# Fitting a nanobody to a DUF3173 protein

How do you grip a surface that is part grease and part charge? This site on a DUF3173 domain-containing protein from Lactobacillales mixes leucines, isoleucines and aromatic rings with glutamates, glutamines and basic residues, spread over helices and loops. A binder has to cover the nonpolar parts without stranding the polar ones.

The target sequence: MLNHIILNRIVVCIFLWNTKGTDSMYKQIITKQDLMKLGYSDYQSKEIIRQSRIYMIELGNEFYDNRKITAIPLHAIEKVLGFEPQIQEAK

The starting binder, a 122-residue nanobody: EVQLQASGGGLVQAGGSLRLSCAASGSIRDILYMAWYRQSPGKERELVAKSFGNGREYADSVKGRFTISNDAAKNTVDLQMNSLKPEDTAVYYCNARVFDADGYSRGVYNVWGQGTQVTVSS

Predicted starting complex, target first:
Amino acid sequence: MLNHIILNRIVVCIFLWNTKGTDSMYKQIITKQDLMKLGYSDYQSKEIIRQSRIYMIELGNEFYDNRKITAIPLHAIEKVLGFEPQIQEAK
Amino acid sequence: EVQLQASGGGLVQAGGSLRLSCAASGSIRDILYMAWYRQSPGKERELVAKSFGNGREYADSVKGRFTISNDAAKNTVDLQMNSLKPEDTAVYYCNARVFDADGYSRGVYNVWGQGTQVTVSS
Repeated sequence: MLNHIILNRIVVCIFLWNTKGTDSMYKQIITKQDLMKLGYSDYQSKEIIRQSRIYMIELGNEFYDNRKITAIPLHAIEKVLGFEPQIQEAK
Repeated sequence: EVQLQASGGGLVQAGGSLRLSCAASGSIRDILYMAWYRQSPGKERELVAKSFGNGREYADSVKGRFTISNDAAKNTVDLQMNSLKPEDTAVYYCNARVFDADGYSRGVYNVWGQGTQVTVSS
């Protein structure tokens, strides 16, 4: 017999995910290429990414303790830049 | 280390123009953005204009009158101020947000130039 409590939690999570909708027109995951489109150099873009990974590690997310991770949550990018970049989602 | 030198302030009549200039020196490739702030007596320092990458941001009170520009060859950021009003009277500060270049930890910091007085008389 499957655990109904676990199944109910999964169903609630799926339901909440499905009802949130898409209410942001801006990218929430930022890459080096996104930063270069804003006009940052290759050097600056790499450093923003590196600093953002370290910030994520400081928050306890050790997934980012990997130099190959180059896609960064917007809030970490904002912490490094000091302003929120507005980069539109490609359609 | 990044160092900032601001210049170009002065006294001007309402409706007039001034151009402020900020020269950056030192580890300039570590600069994330450069900006102009201003502070009137008894008020908090406020952003006037910011130049970051290919983007520009302006305070609402100066849009259409002020223009920020940068010259990468000269490592300067200038603020052209047109149609000046008495309420633009303030000390203007150049600012840069800069990477900590040591490479072992995360760090960004702000660098401030000395203030330059702008006075607009009616």

Residues are numbered sequentially along each chain, not by an antibody scheme. Every structure and every gain or loss in binding here is computed, and none has been checked by measurement.

All three of the nanobody's binding loops, CDR1, CDR2 and CDR3, reach the target. Each mutant is built on the best design so far, the incumbent, and compared with it.

## The edge of CDR3 and the CDR2 turn

Is the V108->Y mutant a stronger or weaker binder than the incumbent?

Result: neither, it is predicted to be about on par. The binder's V108 only grazes the target's Q51 and V80, and tyrosine finds no lasting partner. Little is lost or gained, so the starting design stays.

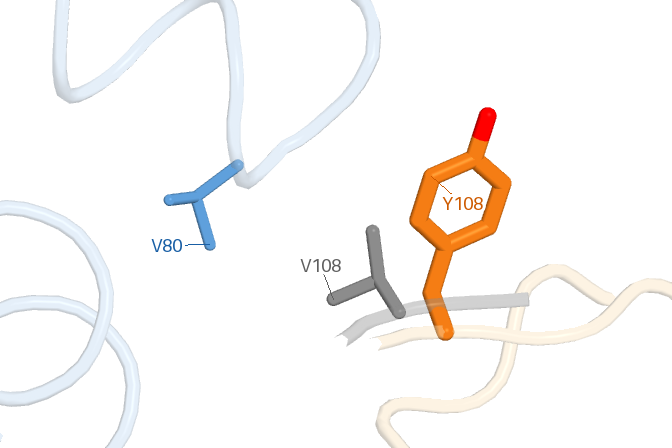
V108->Y beside target V80, with the old side chain gray, the new one orange and the target blue. Here and below, any dashes link polar atoms that lie close in one sampled model; a bond that most other predictions lack is treated as absent in the text.

Does the G53->S mutant still hold onto the target as well as before?

Result: no, its predicted hold is far worse. The binder's G53 lies lightly against the target's L38, G39 and Y40; with serine, no reliable binding arrangement emerges. Glycine takes minimal room and allows backbone angles that other residues resist, and either property could matter here.

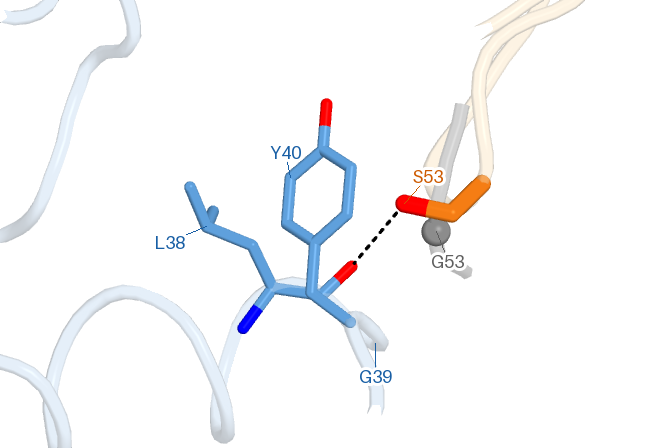
G53->S beside target L38, G39 and Y40.

## The nonpolar patch and the neighboring helix

Does R29->S + R97->I + S105->M weaken or strengthen the association?

Result: it weakens it greatly in the prediction, leaving no dependable pose. The binder's R29 rests on target Y43, and its S105 hardly touches anything. Its R97 hydrogen-bonds to the backbone of target K79, V80 and L81, which isoleucine's side chain cannot do. That is a plausible cause, though not an isolated one.

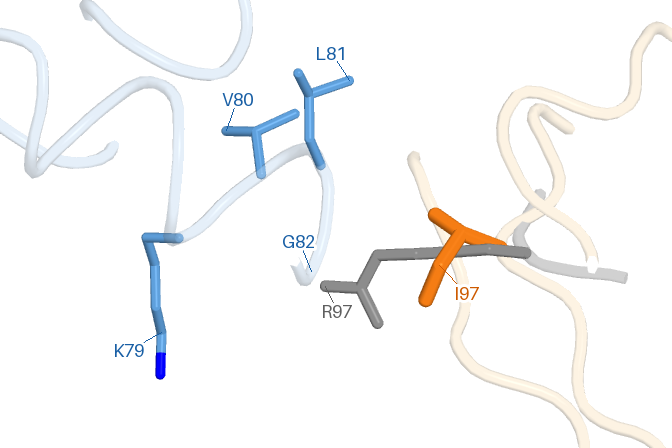
R97->I beside target K79, V80, L81 and G82.

Does L32->I + F52->L + G103->Y improve recognition of the target?

Result: no, predicted recognition is much worse, and the complex is uncertain. In the incumbent, L32 nestles against the target's I48, V80 and L81, F52 meets target F83, and the G103 backbone bonds to target R50. Altered branching, a lost ring or added bulk could each spoil the fit.

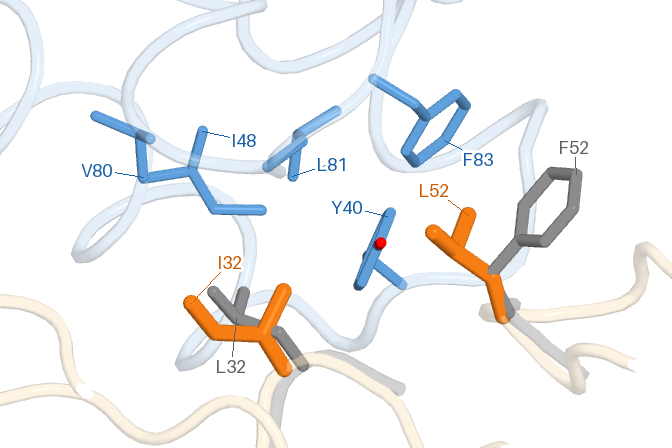
L32->I + F52->L near target Y40, I48, V80, L81 and F83.

Could K50->I + F99->N + R106->A give the binder a tighter hold?

Result: no, the modelled hold stays similar, and the incumbent remains. The binder gives up F99's packing on target Q44, E47 and I48, along with R106's salt bridge to target E58. Position 50 makes only glancing contact before and after.

The pose shifts, however: binder D30 trades its hydrogen bond from target Y43 to Q44, and binder Y33 and V108 settle against target G82 and V80. These contacts may offset the losses.

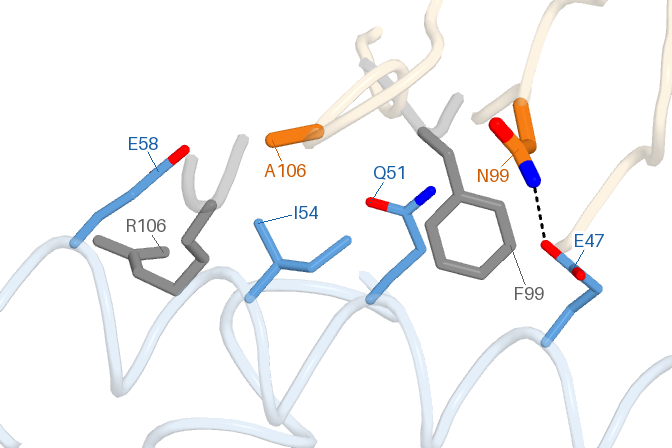
R106->A + F99->N near target E47, Q51, I54 and E58, with the old binder laid onto the new pose.

Is L32->D + R97->M + R106->I a stronger or weaker binder?

Result: far weaker, by prediction, with no trustworthy pose. Aspartate puts a charge where the binder's L32 meets nonpolar side chains, and methionine cannot replace R97's hydrogen bonds. Since the previous mutant loses R106 without an overall penalty, the other two mutations are the likelier culprits.

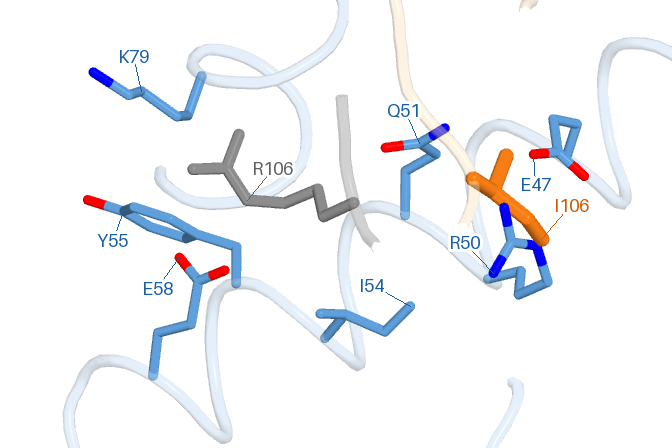
R106->I near target Q51, I54, Y55 and E58, laid onto the incumbent's pose.

## Around the target's F83 and L38

Does Y33->V still hold onto the target as well as before?

Result: yes, and it is predicted to hold even better. Valine keeps tyrosine's contact with target F83, while binder K50 now also leans on F83 and binder V108 on target V80. The smaller side chain may let its neighbors settle closer, outweighing lost hydrogen bonds from binder D30 and N54 to target Y43 and K37. This mutant becomes the incumbent.

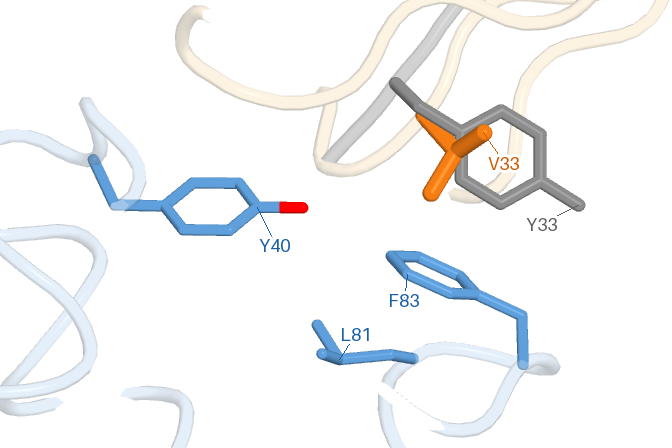
Y33->V beside target Y40, L81 and F83.

Does N54->Y weaken or strengthen the association?

Result: it sharply weakens the predicted association. The binder's N54 sits against target G39 and forms a backbone-to-backbone hydrogen bond with target L38. Tyrosine has the same backbone atoms, yet yields no convincing complex. Its ring may be too large, or the turn may depend on asparagine's tolerance for unusual backbone angles.

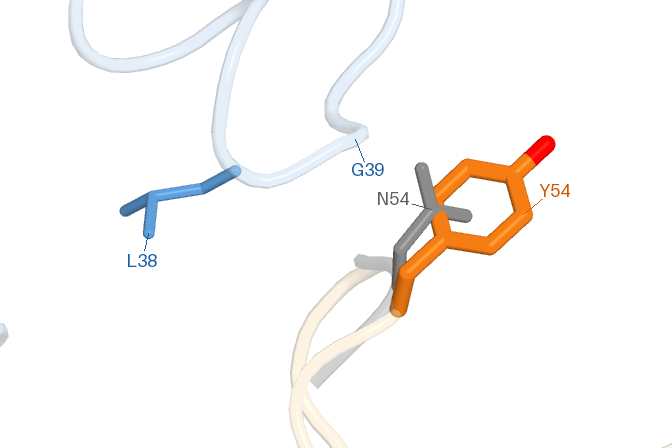
N54->Y beside target L38 and G39, laid onto the incumbent's pose.

Does G55->V + S105->G + R106->N improve recognition?

Result: no, computed recognition falls steeply, and the binder finds no settled position. In this incumbent, G55 merely brushes target L38, while S105 and R106 skim the helix around target Q51. Such faint contacts do not explain the loss; altered loop shape might.

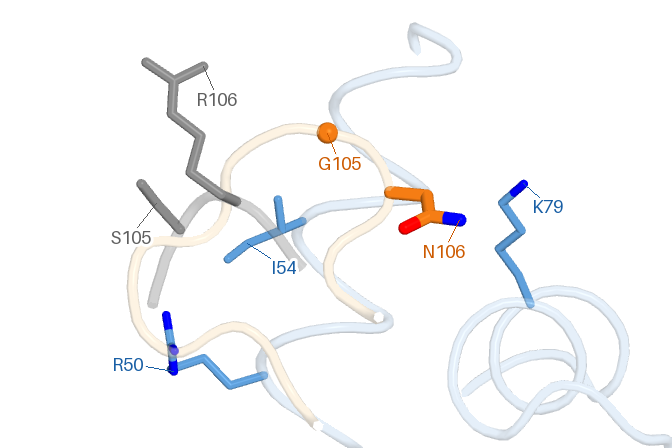
R106->N + S105->G near target R50, I54 and K79, laid onto the incumbent's pose.

Could G53->R give the binder a tighter hold?

Result: no, the expected hold is far looser, with no credible pose. Arginine adds length and charge where glycine just touches the target's L38 to Y40 stretch. Little serine also fares badly, which suggests that the problem is having a side chain here at all.

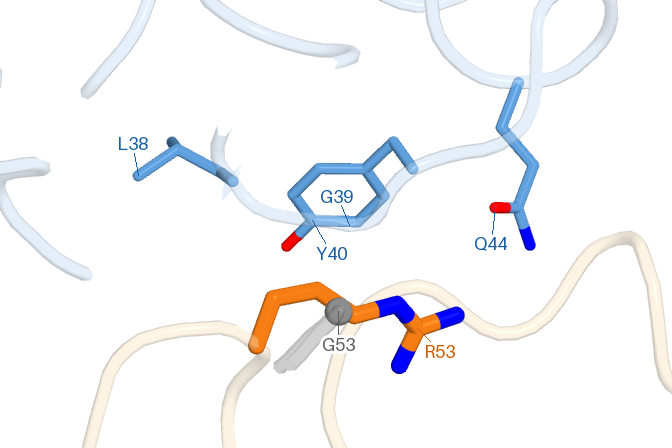
G53->R beside target L38, G39, Y40 and Q44.

## Where CDR1 and CDR3 meet the helices

Is I28->V + L32->Q + R97->K a stronger or weaker binder?

Result: it is predicted to be much weaker, and its placement is unclear. The binder's I28 has no steady target contact. Glutamine makes position 32 polar beside target I48, while lysine keeps R97's charge but lacks its broad, flat array of hydrogen-bond donors. Either change could be responsible.

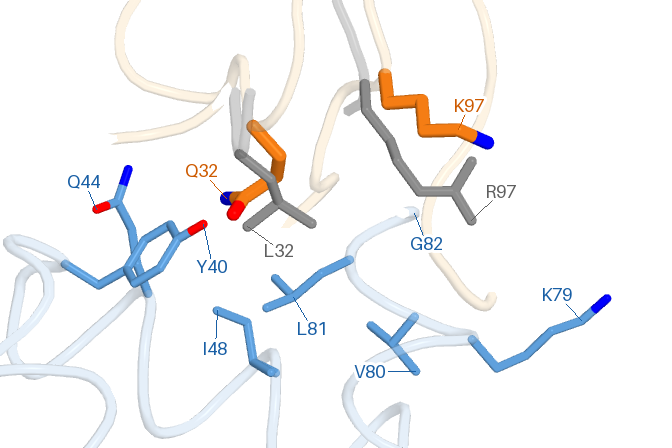
L32->Q + R97->K near target Y40, I48, K79, V80 and L81.

Does L32->F + F52->M + R97->Y hold on as well as the incumbent?

Result: no, the modelled hold is far poorer, with no well-defined complex. Rings replace the binder's leucine at target I48 and its arginine along the target's K79 to L81 backbone, while the ring facing target F83 disappears. Hydrophobic bulk alone seems not to be enough.

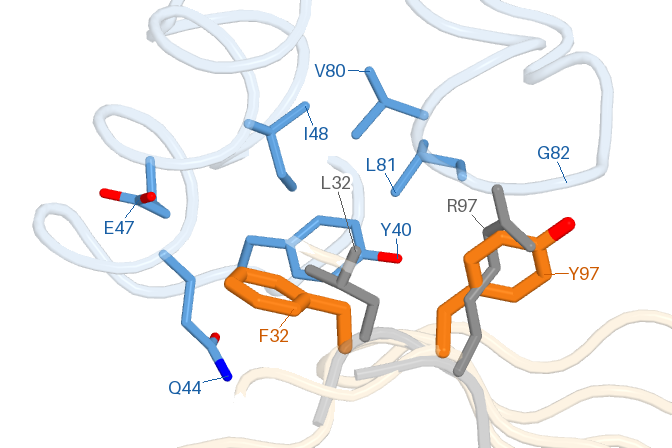
R97->Y + L32->F near target Y40, I48, V80, L81 and G82.

Does I31->L + L32->F + F52->M weaken or strengthen the association?

Result: it weakens it severely, according to the prediction. Even with the binder's R97 intact, no firm pose appears. Binder I31 bonds to target Q44 through its backbone, which leucine could in principle do too. Suspicion therefore falls on the mutations shared with the previous mutant, without separating them.

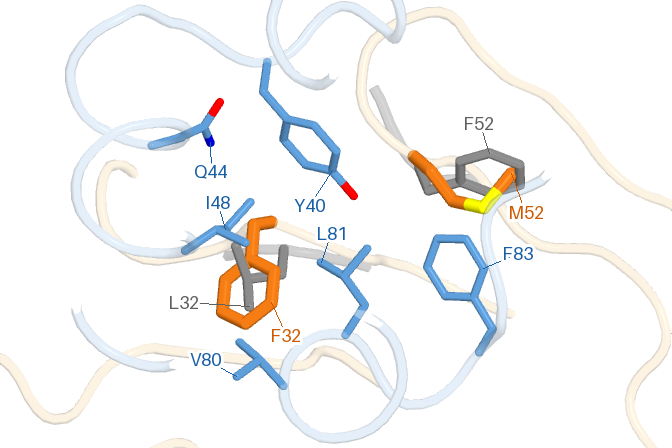
L32->F + F52->M near target Y40, I48, L81 and F83.

Does R29->K + G53->D + R97->Y improve recognition?

Result: no, predicted recognition is far worse, and the pose is unresolved. Lysine is a mild substitute for the binder's R29 against target Y43. But this mutant also removes R97's hydrogen-bonding group and gives position 53 a side chain, which has proved costly by itself.

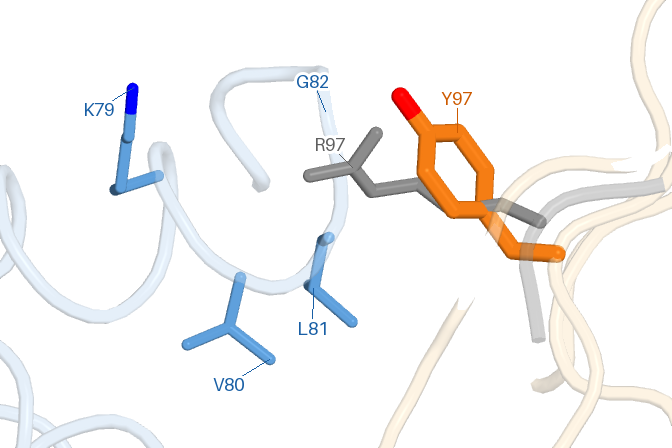
R97->Y beside target K79, V80, L81 and G82, laid onto the incumbent's pose.

## The polar rim and its surroundings

Could D30->S + G55->R + F99->L give the binder a tighter hold?

Result: yes, a tighter hold is predicted. The binder's D30 only skims target Y43, whereas serine hydrogen-bonds to target Q44. Arginine at 55 turns a faint touch into packing on target L38 and a hydrogen bond to the K37 backbone. Leucine at 99 covers less than phenylalanine but keeps contact with target E47.

Binder R29 also gains a hydrogen bond to target Y43. Better pairing of polar groups may explain the gain, though no single mutation can take the credit. All three carry forward.

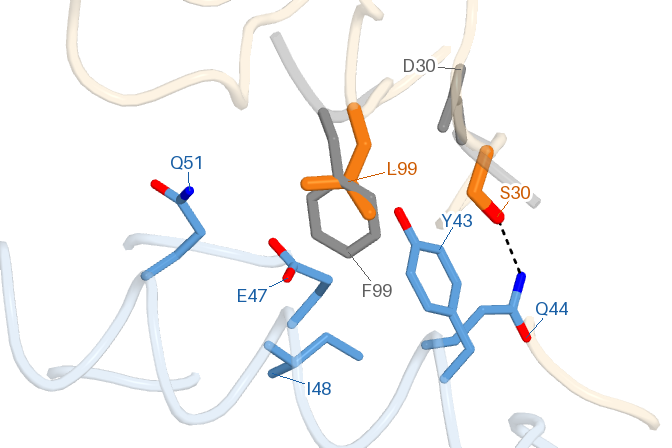
F99->L + D30->S near target Y43, Q44, E47, I48 and Q51.

Is M34->T + D102->S + Y109->E a stronger or weaker binder?

Result: stronger, as computed, making it the new incumbent. None of these binder positions steadily touches the target before or after, and binder F52 even loses a contact with target Y40. The contacts do not explain the gain, which may be an indirect effect on the loops.

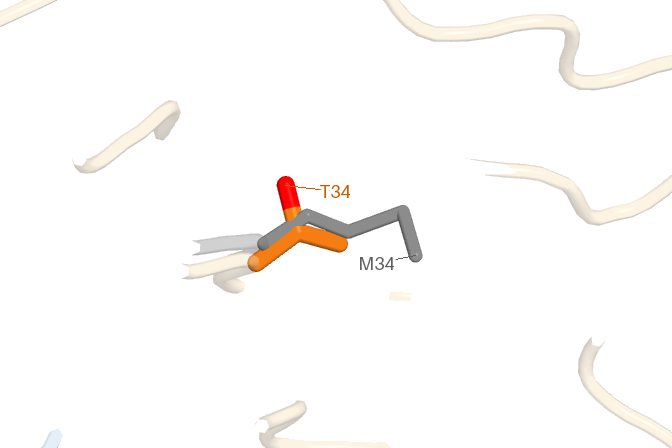
M34->T, with no target residue close enough to be drawn.

Does G53->Y + L99->R + V108->L hold on as well as before?

Result: no, it is expected to hold far less well and has no reliable pose. The binder's L99 rests on target E47, and its V108 on target Q51 and V80. Arginine might in principle pair with E47, but any benefit is hidden, probably by the loss of G53.

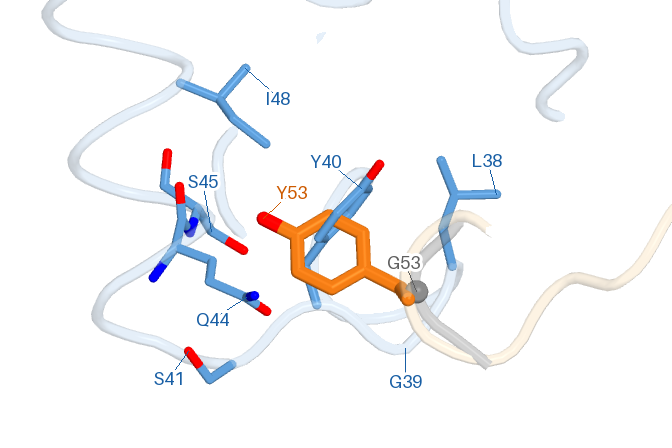
G53->Y near target L38, G39, Y40 and Q44, laid onto the incumbent's pose.

Does L99->N weaken or strengthen the association?

Result: it weakens the predicted association. Asparagine swaps packing on target E47 for a hydrogen bond to it, but the binder loses its S30 bond to target Q44, L32 contact with target L81 and R106 salt bridge to target E58. One new bond apparently cannot cover those losses. Asparagine was tolerated earlier alongside other mutations in a shifted pose, so its cost may depend on context.

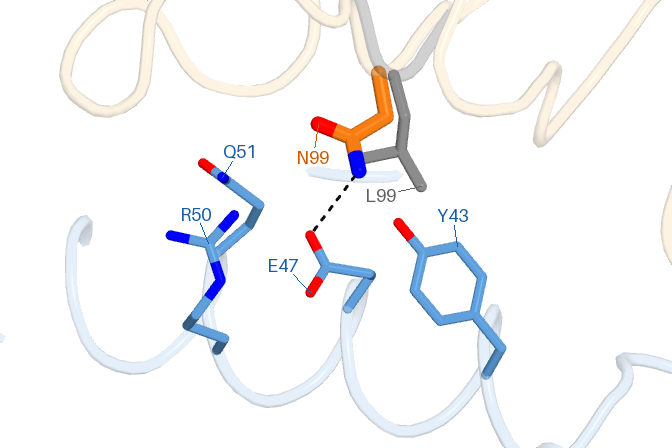
L99->N beside target Y43, E47, R50 and Q51.

Does L32->M + R55->K + R106->L improve recognition?

Result: no, modelled recognition worsens. Methionine keeps the backbone bond to target Y40 and stays against Q44 and I48, but loses packing on Y40 and L81. Lysine still lies on target L38 without bonding to K37, and leucine cannot form the salt bridge to target E58. Any of these losses could contribute.

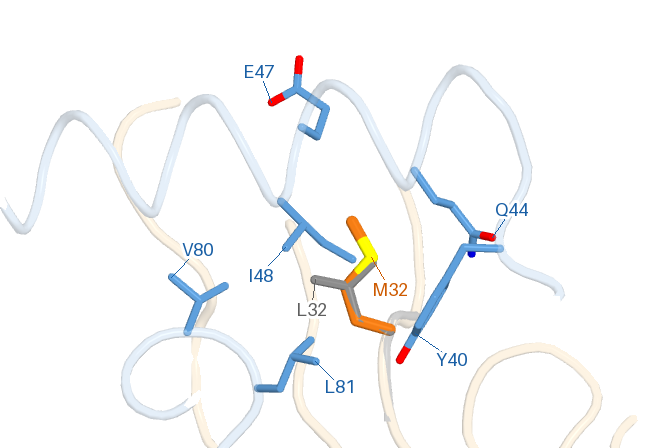
L32->M beside target Y40, Q44, I48 and L81.

## What this target wants

The best design carries D30->S + Y33->V + M34->T + G55->R + F99->L + D102->S + Y109->E. It is predicted to bind far better than the starting nanobody, with a confidently modelled interface.

Its sequence: EVQLQASGGGLVQAGGSLRLSCAASGSIRSILVTAWYRQSPGKERELVAKSFGNRREYADSVKGRFTISNDAAKNTVDLQMNSLKPEDTAVYYCNARVLDASGYSRGVENVWGQGTQVTVSS

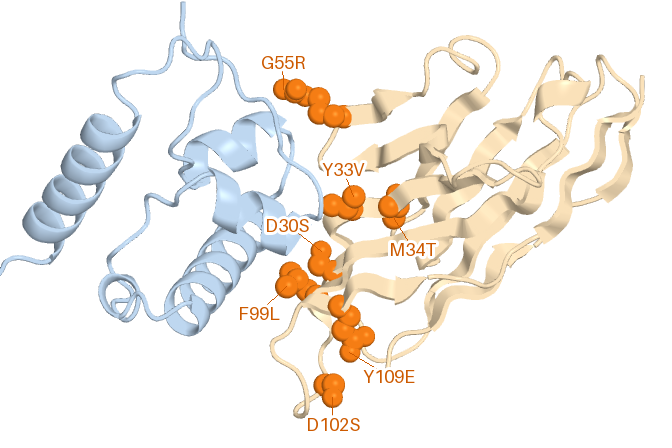
The final complex, with the target pale blue, the binder pale orange and the mutated side chains as orange spheres.

The predictions favor a snug nonpolar center: binder L32 against target Y40, I48 and L81, a compact V33 against L81 and F83, and an aromatic F52 against L38 and F83. Beside it, they favor R97 donating a hydrogen bond to the target's K79 backbone. Every mutant that replaces L32, F52 or R97 does worse, although none of these positions is tested alone.

In CDR2, the predictions favor keeping G53 and N54 against the target's L38 to Y40 stretch. At the rim, they favor side chains that find polar partners: binder R29 with target Y43 and E47, S30 with Q44, and R55 with the K37 backbone. Binder R106 pairs with target E58, though that salt bridge appears dispensable in some settings. At binder position 99, leucine is preferred to asparagine in the final design.

The changes they most clearly disfavor are a side chain at binder position 53 and a bulky ring at 54. Charged, polar or aromatic replacements for L32 also look risky.